This site on gluconokinase from Taeniidae asks a binder to satisfy several kinds of chemistry at once. An exposed strand offers backbone hydrogen bonds, while the surrounding helices mix aromatic and aliphatic side chains, which favor burial, with charged groups that are costly to strip of water.

Target sequence: MVPIVLMGPSGCGKSTIAFLLQSKLHCTFIEGDVLHPNHNISKMSSGVPLTDEDRLPWLERIHSAITEARLYSQSTLVIVTCSALKRQYREVLARPPNTDILFIFLEAPRDVLEARVCQREGHFLPPSILQSQLETLEVPRAGMESSFTVDATLQPGEIVAKILGKLGLTQ

Starting binder, a 67-residue miniprotein: SLFDEITIEVKIEPLPDGTSRVIVNVFLKSPDEEGPITLFFRILSEEDLEFADNSVERLIEKIESLQ

All structures and outcomes here are computed rather than measured, with each effect drawn from a comparison of predicted interfaces.

At the start, the binder's third strand pairs with the backbone of target Phe29. Its sheet reaches target Phe19 on one side and Glu68 and Tyr72 on the other, while its helix lies along target Glu31, Asp33, Val34 and Leu35. Each variant is built from, and compared with, the parent, meaning the best design so far. Replacements always refer to the binder.

## Variant 1: I37L

The predicted effect of I37L is unfavorable for binding. Binder Ile37 rests against target Phe19 and Phe29, whereas the leucine variant yields no reliable binding geometry. The two side chains are isomers, so shape may matter, or isoleucine's stronger preference for strands. The starting design remains the parent.

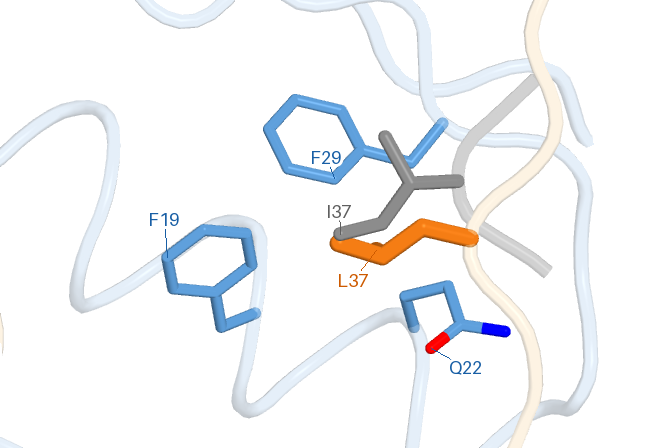
I37L is shown with the old side chain in gray, the new one in orange, and target Phe19, Gln22 and Phe29 in blue. The close-ups each come from a single predicted structure, whose polar contacts are dashed; the description keeps to bonds found in a majority of the models.

## Variant 2: P36Q

P36Q is predicted to strengthen binding greatly. Binder Pro36 pairs with the backbone of target Phe29, while Gln36 uses its backbone to bond to target Gln22. Binder Glu34 gains a hydrogen bond to target Ser23, and binder Phe40 reaches target Thr28 and Tyr72, although binder Glu33 and Gly35 lose backbone bonds. Proline is rigid and lacks an amide hydrogen, so removing it plausibly lets the strand settle better. This variant becomes the parent.

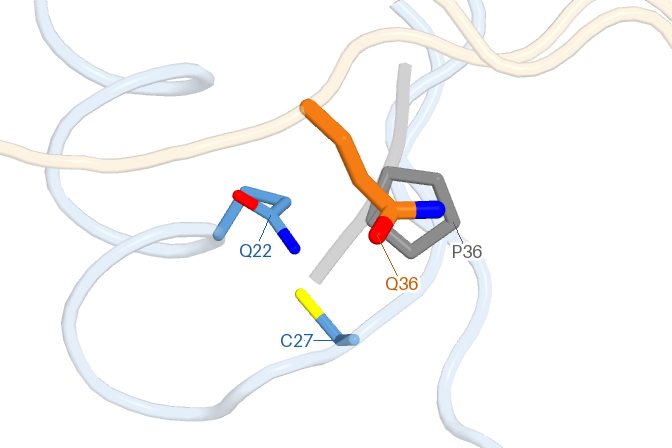
P36Q is shown beside target Gln22 and Cys27.

## Variant 3: R58Y

R58Y is expected to leave the binder about as potent as its parent. Binder Arg58 hydrogen-bonds to target Asn38 and the backbones of Val34 and His36. Tyrosine gives up those bonds, keeps the packing against target Val34 and Ile41, and adds Asp33. Ring packing apparently offsets the lost polar contacts. The parent stays.

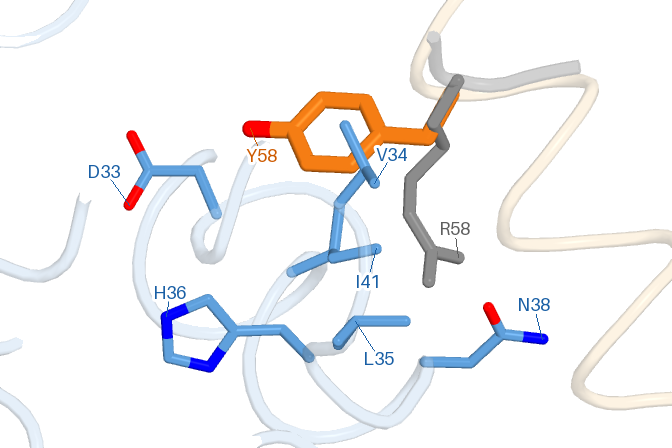
R58Y is shown among target Asp33, Val34, His36, Asn38 and Ile41.

## Variant 4: I23M, E33Y, Q36I

Against this target, I23M with E33Y and Q36I is computed to be strongly unfavorable. Binder Met23 only grazes target Tyr72, which Ile23 packs against, and binder Phe40 loses target Ile30. Binder Tyr33 gains contact with target Phe19 and Ser23, and Ile36 keeps the backbone bond to target Gln22. Looser sheet packing may outweigh the gains, but no single replacement can be blamed.

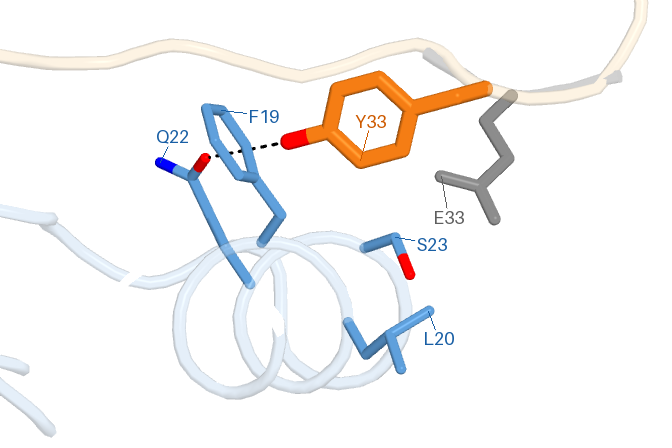
E33Y is shown near target Phe19, Leu20, Gln22 and Ser23.

## Variant 5: L28Y, F41I, S65E

Carrying L28Y, F41I and S65E, the binder is predicted to attach much less firmly. Its position 28 still meets target Phe19, position 41 loses a faint contact with target Leu35, and Glu65 gains a hydrogen bond to target His123. Binder Leu59 also comes away from target Glu31. An added hydrogen bond clearly does not guarantee a better interface.

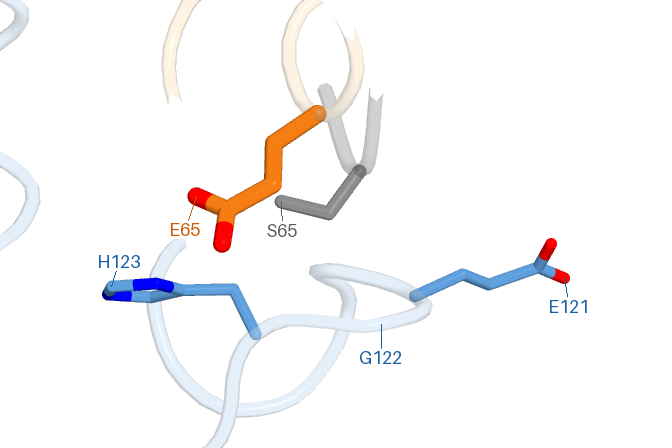
S65E is shown with target Glu121, Gly122 and His123.

## Variant 6: E34D, R58Y, S65R

Together, E34D, R58Y and S65R have an unfavorable effect on modelled binding. Binder Asp34 keeps the backbone bond to target Ser23, Tyr58 again trades hydrogen bonds for packing, and Arg65 reaches target His123. Since R58Y alone is roughly neutral, the cost probably involves the other replacements, though the contacts do not reveal how.

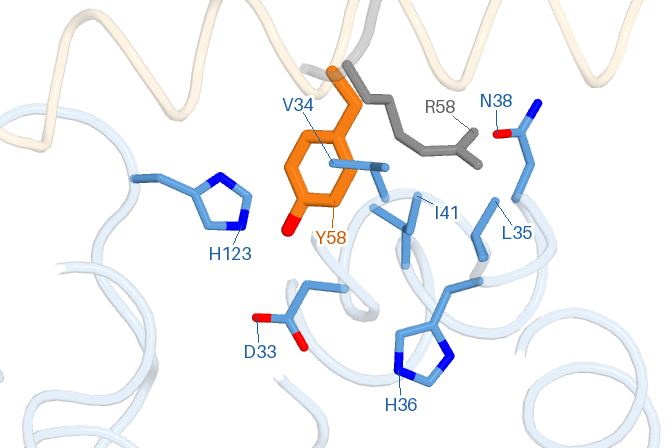
R58Y is shown in a view that includes target Asp33, Val34, Ile41 and His123.

## Variant 7: R21L

R21L weakens predicted binding. Arg21, on the binder's second strand, forms a salt bridge with target Glu68 and lies against Tyr72. Leucine touches both but cannot pair with the charge. Binder Ile23 and Phe40 also lose target Tyr72, although binder Leu15 picks it up. The missing salt bridge and the rearranged packing may both contribute.

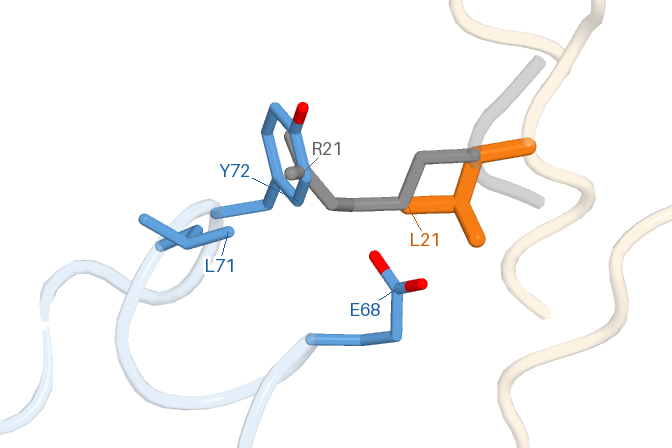
R21L is shown facing target Glu68, Leu71 and Tyr72.

## Variant 8: L59Y

L59Y is expected to render the binder far less potent. Leu59, on the binder's helix, fits against target Glu31 and Val34. With tyrosine, the binder cannot be placed with confidence, so there are no new contacts to interpret. The space may be too tight for a rigid ring.

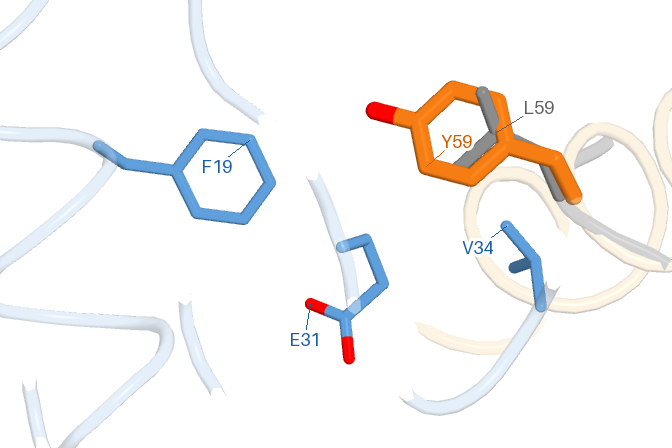
L59Y is shown with target Phe19, Glu31 and Val34.

## Variant 9: L28W

For binding to this target, L28W is modelled as highly unfavorable. Like leucine, tryptophan at this second-strand position contacts target Phe19. Around that ring, binder Ile37 and Leu66 gain contact while binder Phe3 loses it. The bulky indole may disturb a cluster that already fits well.

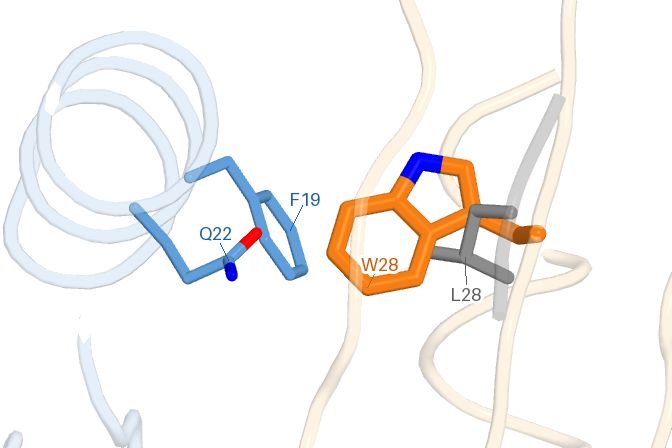
L28W is shown beside target Phe19 and Gln22.

## Variant 10: R21W, L28I, F41L

With R21W, L28I and F41L, the binder is expected to hold on much less firmly. No dependable arrangement of the complex emerges. Tryptophan cannot reproduce binder Arg21's salt bridge to target Glu68, which echoes R21L, but the replacements facing target Phe19 and Leu35 could matter too.

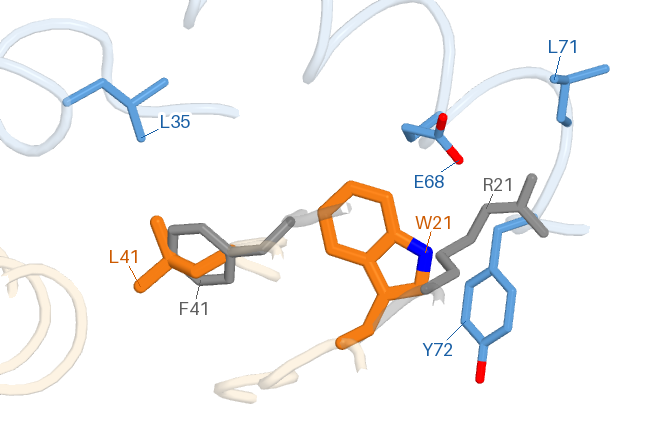
R21W and F41L are shown with target Leu35, Glu68, Leu71 and Tyr72.

## Variant 11: R21I, L39Y, F51Q

The computed effect of R21I, L39Y and F51Q is very unfavorable for binding. Where binder Leu39 merely brushes target Val34, Tyr39 packs against target Ile30, Glu31 and Val34 and bonds to the Glu31 backbone. Binder Gln51 gains a hydrogen bond to target Arg61 but gives up Leu35. Binder Ile21 lacks the salt bridge, and Phe40 loses target Thr28 and Ile30. The new contacts seem a poor exchange for the old.

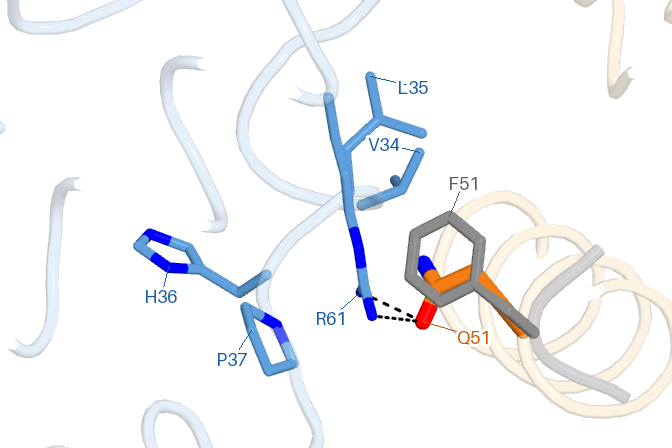
F51Q is shown near target Val34, Leu35 and Arg61.

## Variant 12: L28A, F41Y, F51V

L28A, F41Y and F51V sharply weaken modelled binding. Binder Ala28 still meets target Phe19, Val51 still meets target Leu35 and Arg61, and Tyr41 firms up a contact with target Leu35. These partners do not explain the drop, although alanine and valine presumably bury less surface than the residues they replace.

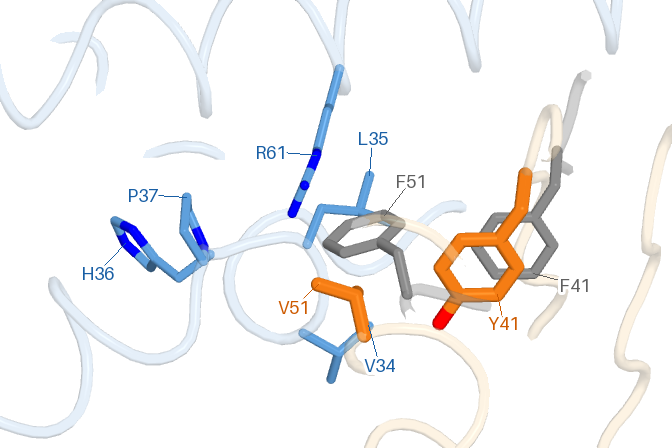
F51V and F41Y are shown around target Val34, Leu35 and Arg61.

## Variant 13: F3Y

F3Y is predicted to make the binder less potent than its parent. Either ring, in this loop near the binder's amino terminus, lies against target Phe19. The contacts offer no explanation, but the added hydroxyl may be costly to desolvate without a partner.

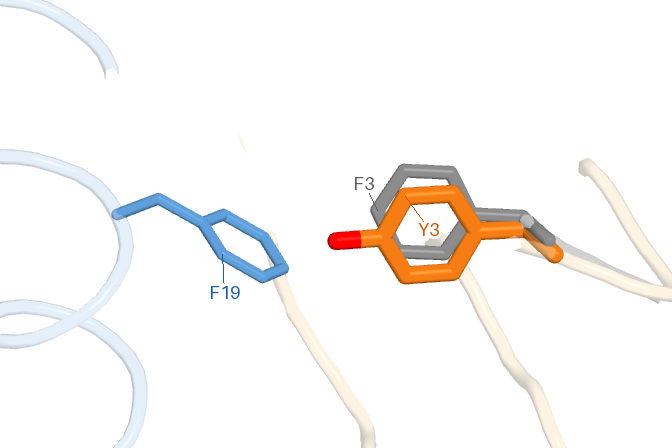
F3Y is shown next to target Phe19.

## Variant 14: E33M, G35V, R58Y

Toward this target, the combination of E33M, G35V and R58Y is computed to be favorable. Binder Val35 packs against target Phe19, which glycine hardly reaches, while Met33 stays peripheral. Binder Tyr58 covers target Asp33, Val34 and Ile41. Elsewhere, binder Asn54 gains target Asn38 and binder Leu66 gains target Phe19, while binder Arg21 and Leu28 lose their packing on target Tyr72 and Phe19, respectively.

Valine suits both a strand and an aromatic neighbor, making G35V a tempting explanation, but no variant isolates it. All three replacements pass into the new parent.

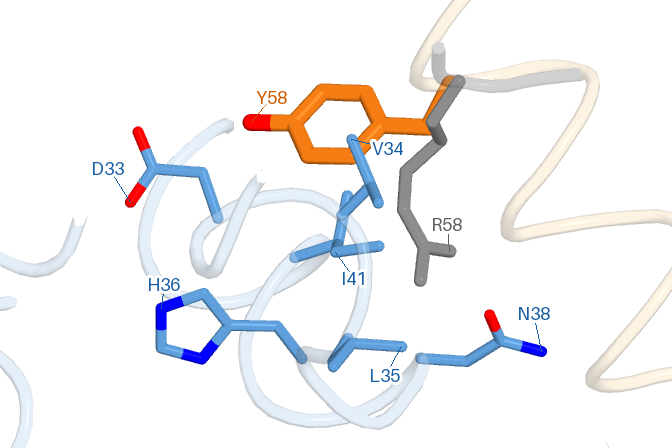
R58Y is shown against target Asp33, Val34, Asn38 and Ile41.

## Variant 15: T38A, E57D, I63V

Bearing T38A, E57D and I63V, the binder is modelled as attaching far less firmly. Its Ala38 keeps the backbone pairing with target Phe29, position 57 has no stable contact either way, and position 63 loses only a glancing touch on target Phe19. However, binder Glu34 loses its bond to target Ser23, and binder Leu59 leaves target Glu31. The cause may be indirect, since alanine favors strands less than threonine does, and both helix replacements lower helical propensity.

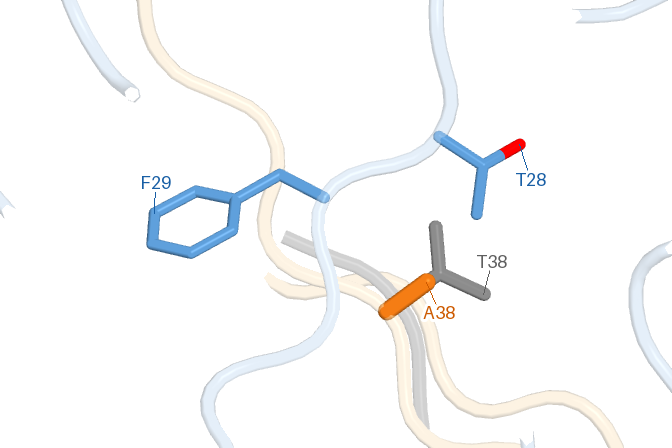
T38A is shown alongside target Thr28 and Phe29.

## Variant 16: M33Q, E34D, Q36F

The expected effect of M33Q, E34D and Q36F is strongly unfavorable for binding. Binder position 33 stays marginal, the backbone bonds to target Ser23 and Gln22 persist, and binder Phe36 adds packing against Gln22. The contacts leave this result unexplained. Both variants containing E34D fare worse, but it is never tested alone. The parent is retained.

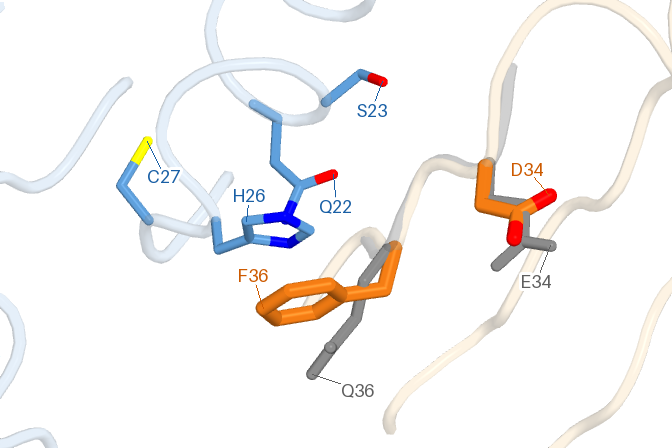
Q36F and E34D are shown with target Gln22, Ser23, His26 and Cys27.

## What this target wants

The best design overall is variant 14, which carries E33M, G35V, P36Q and R58Y and is predicted to bind far better than the start, with a confidently modelled interface.

Final sequence: SLFDEITIEVKIEPLPDGTSRVIVNVFLKSPDMEVQITLFFRILSEEDLEFADNSVEYLIEKIESLQ

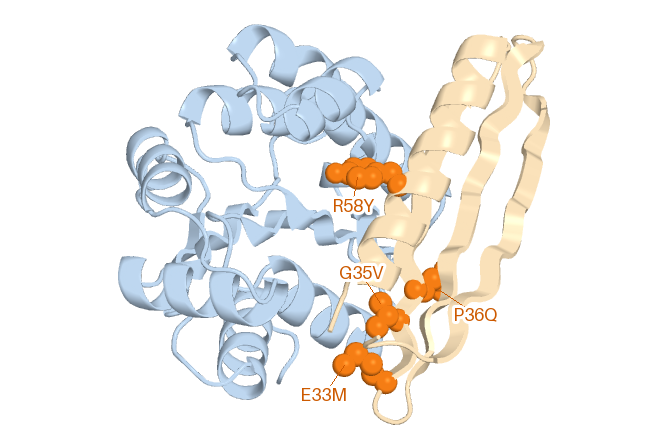
The whole final complex is shown with the target in pale blue, the binder in pale orange, and side chains that differ from the start as orange spheres.

The predictions favor a third strand whose backbone bonds to target Ser23, Gln22 and Phe29 through binder positions 34, 36 and 38. Glutamine in place of proline at 36 is the only improvement traced to a single replacement. Along that strand, the best design sets branched Val35 and Ile37 against target Phe19 and Phe29, and aromatic Phe40 between the target's strand and the helix bearing Tyr72.

Around this center, the predictions favor nonpolar binder side chains that fit: Phe3 at target Phe19, Ile23 at target Tyr72, Phe51 at target Leu35 and Leu59 at target Val34. Positive charge suits the acidic groups, with binder Arg21 and Arg42 pairing with target Glu68 and binder Lys62 with target Asp33, though only Arg21 is tested. Binder position 58 accepts arginine or tyrosine.

The changes to avoid in the binder, by these predictions, are bulky rings at 28 or 59, leucine at 37, a hydroxyl on Phe3 and loss of the charge at 21.